Q: How does a nanobody grip a helical surface that is rich in charged and polar side chains, with only scattered nonpolar ones? The target is a chemotaxis protein, possibly a single domain of it.

The target sequence is: MTLPSDHARLLEAVADELAQVRQQLDGVETLVGDLTRHAPSQDRPRVLTEAQSLDMLIQRVEALSGVLRSLGAGVTPARAVAGVTLTDLAARLSLAEGEPTAAAANAGDLLLF

The starting nanobody is: EVQLLESGGGEVQPGGSLRLSCAASGFTFSSSMMSWYRQAPGKQREWVSTIEPDGTIYYAESVKGRFTISRDNAKNTLYLQMSSLRAEDTAVYYCAKLVFRDGPLGFLFRVYWGQGTLVTVKP

This is the structural model for those sequences.
Amino acid sequence: MTLPSDHARLLEAVADELAQVRQQLDGVETLVGDLTRHAPSQDRPRVLTEAQSLDMLIQRVEALSGVLRSLGAGVTPARAVAGVTLTDLAARLSLAEGEPTAAAANAGDLLLF
Amino acid sequence: EVQLLESGGGEVQPGGSLRLSCAASGFTFSSSMMSWYRQAPGKQREWVSTIEPDGTIYYAESVKGRFTISRDNAKNTLYLQMSSLRAEDTAVYYCAKLVFRDGPLGFLFRVYWGQGTLVTVKP
Repeated sequence: MTLPSDHARLLEAVADELAQVRQQLDGVETLVGDLTRHAPSQDRPRVLTEAQSLDMLIQRVEALSGVLRSLGAGVTPARAVAGVTLTDLAARLSLAEGEPTAAAANAGDLLLF
Repeated sequence: EVQLLESGGGEVQPGGSLRLSCAASGFTFSSSMMSWYRQAPGKQREWVSTIEPDGTIYYAESVKGRFTISRDNAKNTLYLQMSSLRAEDTAVYYCAKLVFRDGPLGFLFRVYWGQGTLVTVKP
């Protein structure tokens, strides 16, 4: 099933904006990587906690940009989300993809965090 | 591709012990920096312990003296021996491979995660 061309263009444009956000993080990513590699033992707990937080943010931005680009290229929502390797993110996107209003009807089935 | 599979979680009483395992594949385990992280419900994922390829070990202050990280390179397995468990240790525990790569501006840091294994310490 093919999206209308204006929807596809918007999805790809948003994917491009996220890719630019990812690029804007290059300097911070490098700074954090250097600090993490060289952190003395007294600083390692904080540095490793914050470095993984930045890495998780970067991986999320990359995944979201990829999903939007796939959708803009006509990939089905199910297949676009199937490519997401971050398990928690994939689960949240799958709930939004299915029946978002029906997902609230069964408290035991919600994947909120 | 990197694959990490944790096991050994479960319910324990305060003061009890558990041993977590992480089976690794898809990379050279013996030369990799490996870590455990944990995430309590509603909280940021936090670092627990790291073991470097040369055997150097680091612990978060909250677990020092109670948890022991180790690796068995012949079995490509990372371990976390947890003892003197407390209610605040309740979390999903994640095996992690920490990677430093050369980038155009310096080192880049990437974490590869396992699925996690739940540890519940009854109040």

A: It has to cover the nonpolar patches while finding partners for the polar groups it buries. All structures and binding effects here are computed predictions, not measurements. Numbering runs sequentially along each chain, not by an antibody scheme, and residues are the binder's unless assigned to the target.

Q: In CDR3, Phe107 lies against target Asp34, Arg37 and His38, with a backbone hydrogen bond to that aspartate, while Phe109 touches target Thr36 and Ala51. What does F107H+F109H do?

A: Predicted affinity is lower than for the starting design, which remains the incumbent. The mutant has no reliable modelled pose. Histidine is smaller and more polar than phenylalanine and may pack less well, but the two edits cannot be judged separately.

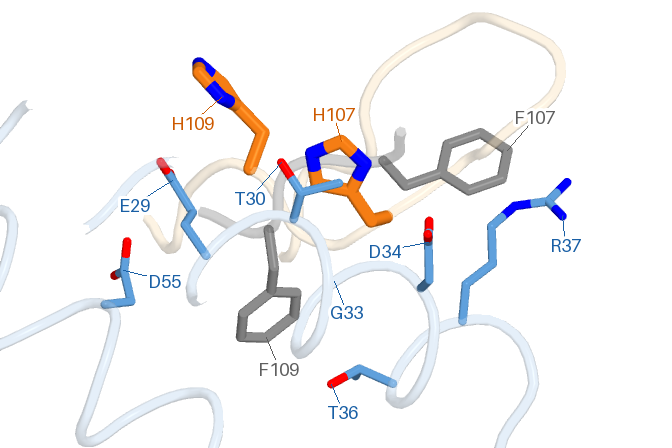
F107H+F109H laid onto the earlier design's pose, with old side chains gray, new ones orange, and target residues, including Asp34, Thr36 and Arg37, blue. Only one of the repeated predictions is pictured each time, with dashes for its possible hydrogen bonds; the text counts only contacts that most of the models share.

Q: What about F109L alone, at that contact with target Thr36 and Ala51?

A: Predicted affinity decreases, and the binder's placement is uncertain. Leucine is still hydrophobic, so the size or flat shape of the ring probably matters.

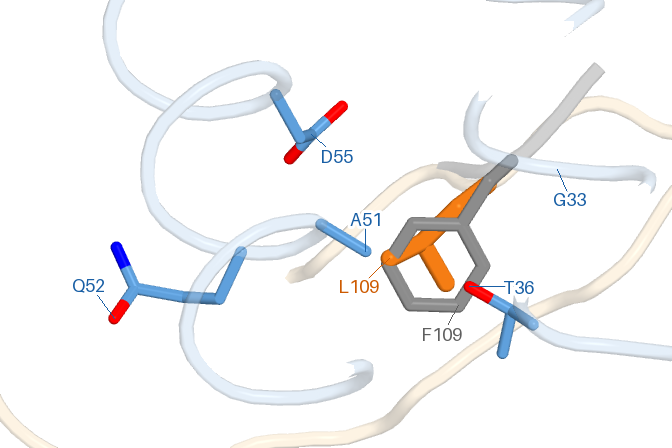
F109L beside target Thr36, Ala51 and Gln52.

Q: F107S takes the other ring away from target Asp34, Arg37 and His38. How does it fare?

A: Predicted affinity is higher, and this mutant becomes the incumbent. Ser107 keeps the backbone bond, sits against target Gly33 and Asp34, and adds hydrogen bonds to target Asp34 and Arg37. Binder Asp102 also gains a salt bridge to that arginine. A small hydroxyl side chain seems to suit this charged spot, and may leave room for the ion pair.

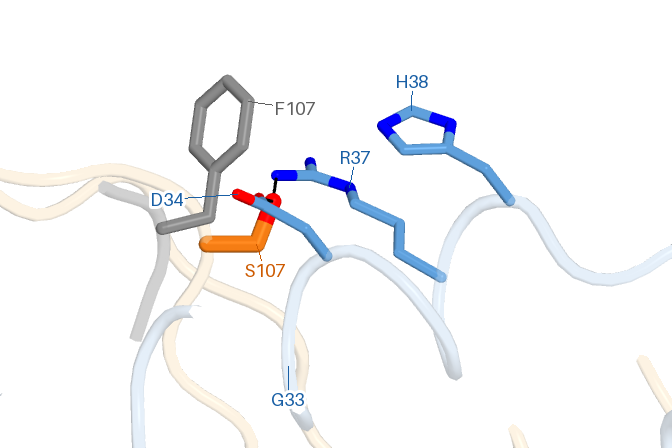
F107S with target Gly33, Asp34, Arg37 and His38.

Q: Val111 rests on target Gln52 and Asp55, and its backbone hydrogen-bonds to target Asp55 and Gln59. What happens with V111E?

A: The mutant is far less likely to bind, by the model. No dependable pose emerges, but a carboxylate beside target Asp55 would plausibly be repelled and costly to bury.

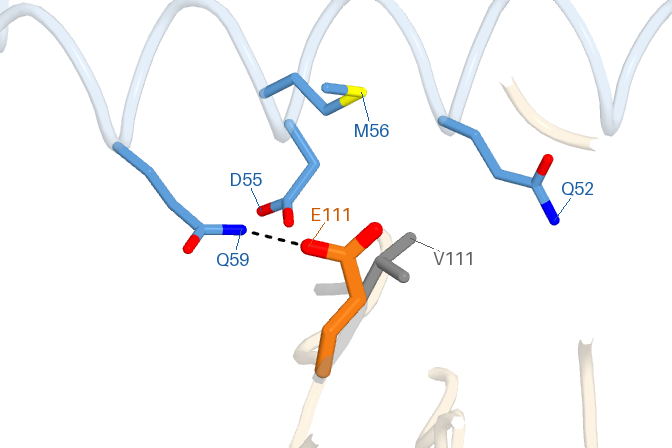
V111E near target Gln52, Asp55 and Gln59.

Q: Ser107 bonds to target Asp34 and Arg37. Arg110 forms salt bridges with target Asp55 and Glu62 and touches target Gln59, though it lies near the like charge of target Arg22. What does S107W+R110N give?

A: A large decrease in predicted affinity, with no trustworthy structure. Tryptophan gives up the hydroxyl and asparagine gives up the charge, so either edit could be responsible.

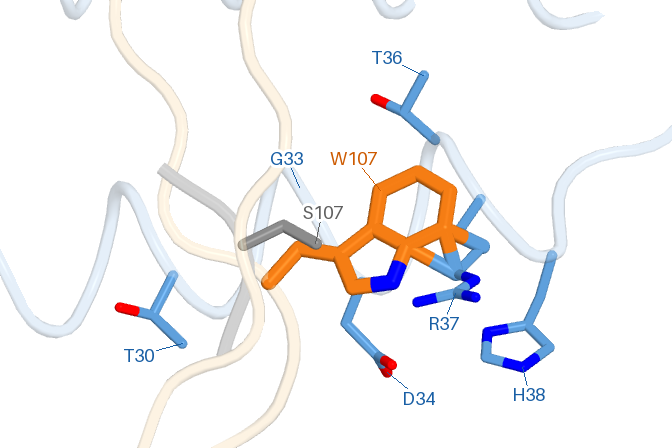
The S107W edit among target Asp34, Arg37 and His38.

Q: And F109N, putting an amide where the ring meets target Thr36 and Ala51?

A: Predicted affinity is much lower. The new contacts cannot be read with confidence, but a short polar side chain probably leaves those methyl groups poorly covered.

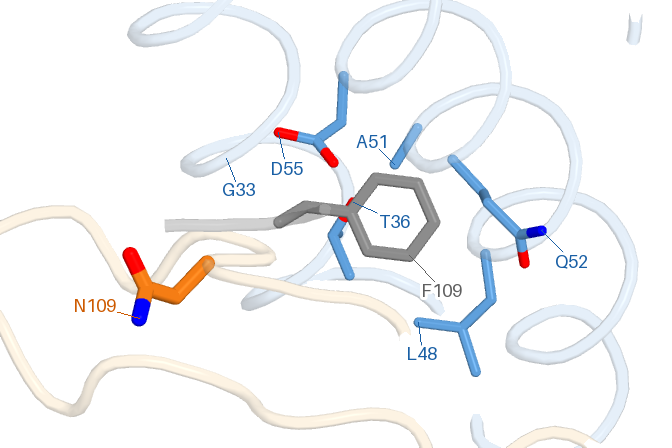
F109N with target Thr36, Leu48 and Ala51.

Q: F109Y keeps a ring at the same patch and adds a hydroxyl. What follows?

A: Predicted affinity decreases sharply, and the model settles on no clear pose. The hydroxyl may lack room or a bonding partner. Taken with leucine and asparagine, this suggests a snug site fitted to a plain nonpolar ring.

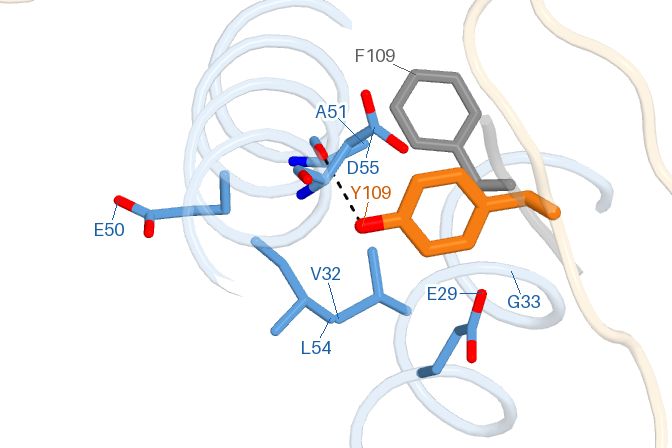
F109Y near target Val32, Ala51, Leu54 and Asp55.

Q: What does R110N do by itself, replacing the arginine that bridges target Asp55 and Glu62?

A: By the model, this mutant is much less likely to bind, and it has no convincing placement. Losing the salt bridges is the likely cost. This edit is enough for a large drop, so the earlier pairing says little about Trp107.

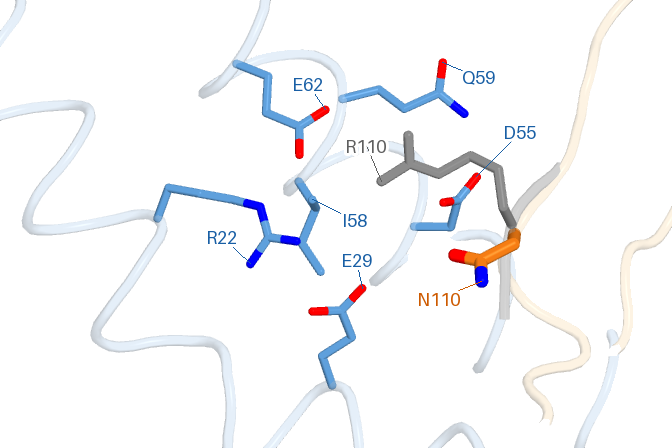
R110N laid onto the earlier design's pose, with target Arg22, Asp55 and Glu62.

Q: R110V puts a nonpolar side chain by those same acids. How does that compare with the incumbent?

A: Predicted affinity is far lower. Val110 only grazes target Asp55. Phe100 gains a backbone hydrogen bond to target Arg37, while Gln44 loses its bond to target Ser53. Pairing with the acids apparently matters more than escaping repulsion from target Arg22.

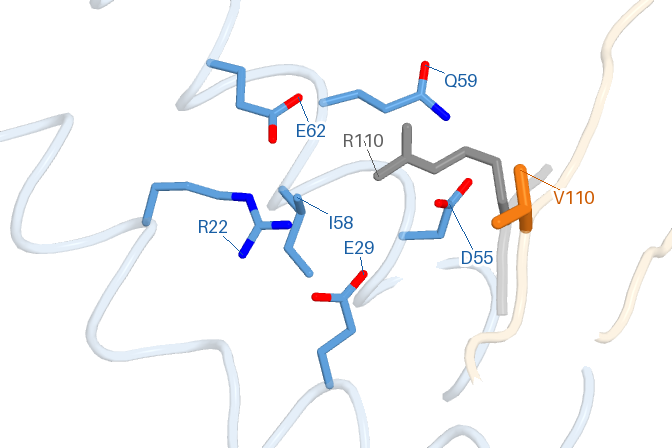
R110V with target Arg22, Asp55, Gln59 and Glu62.

Q: In CDR2, Thr50 hardly reaches target Leu48, and Tyr58 leans on target Arg44. What comes of T50V+Y58L?

A: Predicted affinity increases, and both edits join the incumbent. Val50 now packs against target Leu48, and Leu58 keeps the contact with target Arg44. Trading a hydroxyl for a methyl beside a leucine could explain the gain, although neither edit is seen alone.

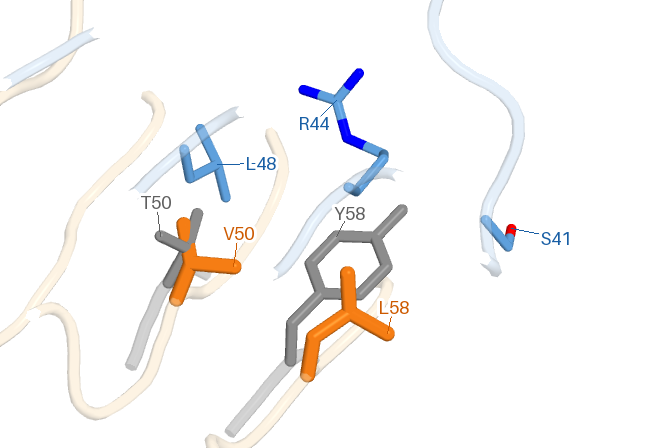
T50V+Y58L beside target Ser41, Arg44 and Leu48.

Q: Gly106 brushes target Thr30 and Asp34, next to the bonds from Ser107 to target Asp34 and Arg37. What about G106L+S107G?

A: That mutant is far less likely to bind, by the model, and its pose is unresolved. Leucine might crowd the helix or disturb a turn that needs glycine, and the serine hydroxyl is gone too. Either or both could matter.

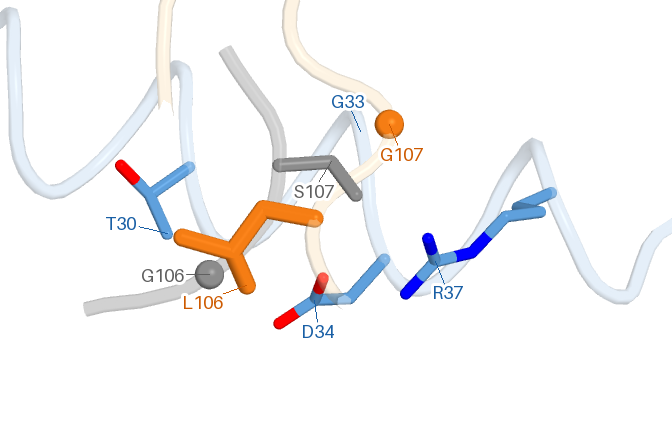
G106L+S107G near target Thr30, Asp34 and Arg37.

Q: In the incumbent, Leu105 touches target Asp26 and Thr30, and Val111 still lies along target Gln52, Asp55 and Gln59. How does L105G+V111I do?

A: It has lower predicted affinity. Ile111 keeps the valine's contacts, but Gly105 only skims target Thr30 and Asp34, and Arg45 loses its backbone bond to target Gln52. Lost leucine packing and a looser loop are plausible causes, though the bulkier isoleucine may contribute.

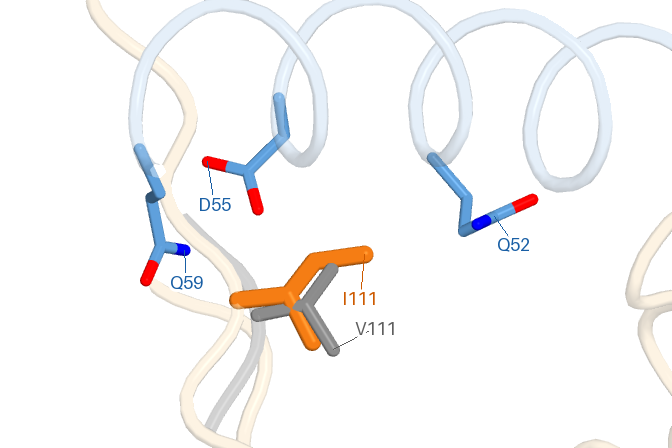
The V111I edit with target Gln52, Asp55 and Gln59.

Q: S107L swaps the serine facing target Asp34 and Arg37 for a branched hydrocarbon. What is the result?

A: Predicted affinity decreases. Leu107 contacts target Gly33 and Arg37 but makes none of the serine's hydrogen bonds. The Asp102 salt bridge disappears, as does the contact of Leu105 with target Thr30. As with phenylalanine, nonpolar bulk seems a poor substitute for the polar network.

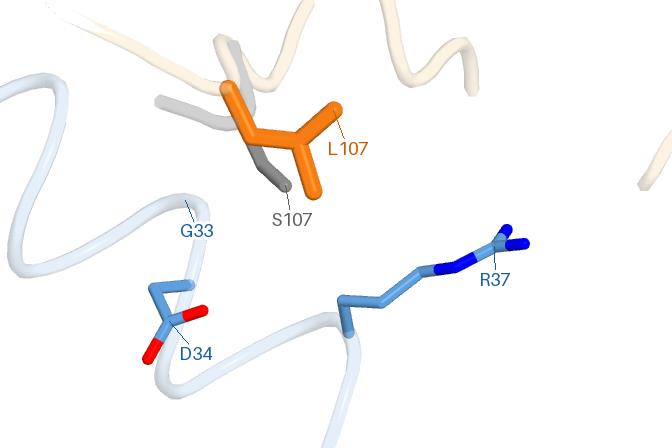
S107L beside target Gly33, Asp34 and Arg37.

Q: R110K changes the shape of the cation that meets target Asp55, Gln59 and Glu62. What does the model say?

A: Predicted affinity is lower. Lys110 pairs with target Glu29 and Asp55 and stays near target Arg22, but loses target Glu62 and Gln59. New contacts from Arg45 to target Met56 and from Phe109 to target Gln52 do not make up the difference. Arginine's longer reach and broad guanidinium probably span the original pair of acids better.

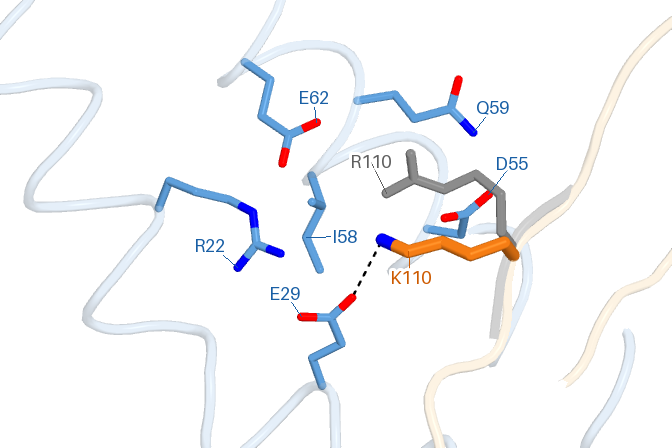
R110K among target Arg22, Glu29, Asp55 and Glu62.

Q: Phe100, also in CDR3, covers target Thr36 and Arg37, and Ser107 hydrogen-bonds to that arginine and to target Asp34. What happens with F100L+S107Y?

A: Predicted affinity decreases steeply, and the pose is too uncertain to show new contacts. Tyrosine may crowd the polar network around target Arg37, and leucine may cover less of the helix than the ring does. Their shares of the loss cannot be separated.

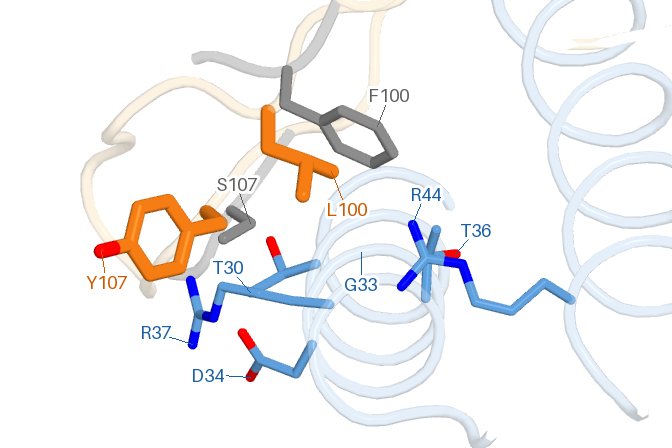
F100L+S107Y near target Asp34, Thr36 and Arg37.

Q: Leu108 rests against target Glu29. What does L108T do?

A: The mutant is more likely to bind, by the model, and becomes the incumbent. Thr108 still touches that glutamate. Tyr37 gains packing with target Leu48, while Leu105 leaves target Asp26 and Ser107 leaves target Gly33. A smaller polar residue may be a better neighbor for a carboxylate, but the contacts do not clearly explain the gain.

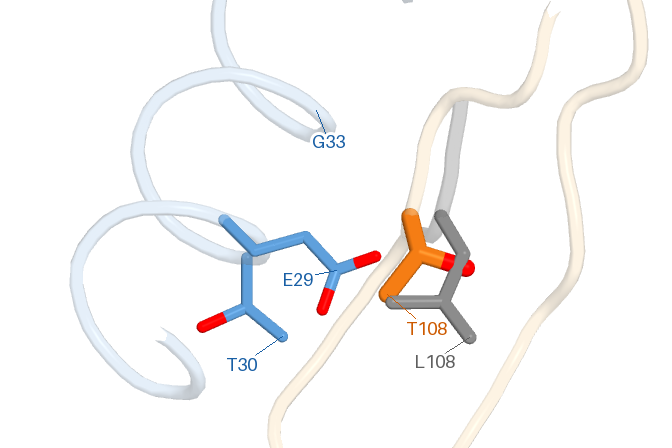
L108T beside target Glu29, Thr30 and Gly33.

Q: Which design ranks highest overall?

A: The one carrying T50V+Y58L+F107S+L108T. Its predicted affinity is far higher than the starting design's, and its interface is modelled with confidence.

Its sequence is: EVQLLESGGGEVQPGGSLRLSCAASGFTFSSSMMSWYRQAPGKQREWVSVIEPDGTILYAESVKGRFTISRDNAKNTLYLQMSSLRAEDTAVYYCAKLVFRDGPLGSTFRVYWGQGTLVTVKP

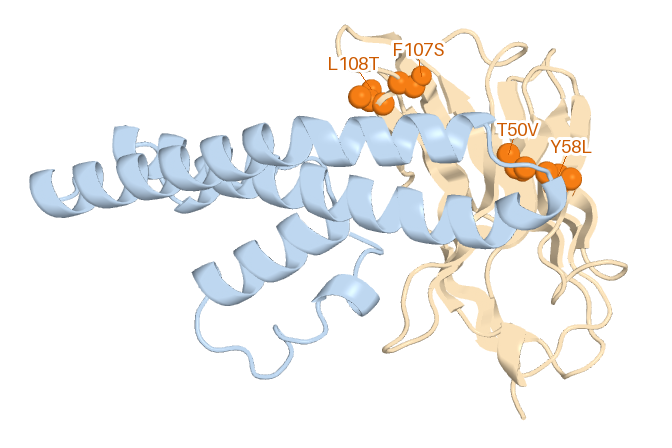
The whole final complex, with the target pale blue, the binder pale orange, and the side chains that differ from the start as orange spheres.

Q: What does this target want from a binder?

A: The predictions favor a CDR3 with a plain phenylalanine ring at 109, against target Thr36, Leu48 and Ala51, and an arginine at 110 that spans target Asp55 and Glu62. At 107 they favor a small serine that bonds to target Asp34 and Arg37, with Asp102 pairing with the same arginine. Threonine ranks above leucine at 108, and valine at 111 holds its backbone against target Asp55 and Gln59. In CDR2, Val50 and Leu58 are favored as a pair, beside target Leu48 and Arg44.

Framework residues Tyr37, Gln44, Arg45, Trp47 and Trp113 supply much of the remaining modelled interface, largely around target Leu48 and Gln52, though no mutant tests them. Phe100, Leu105 and Gly106 look worth keeping, but each changes only alongside another edit. The predictions disfavor nonpolar bulk at 107, smaller or more polar side chains at 109, a neutral residue or even lysine at 110, and an acid at 111.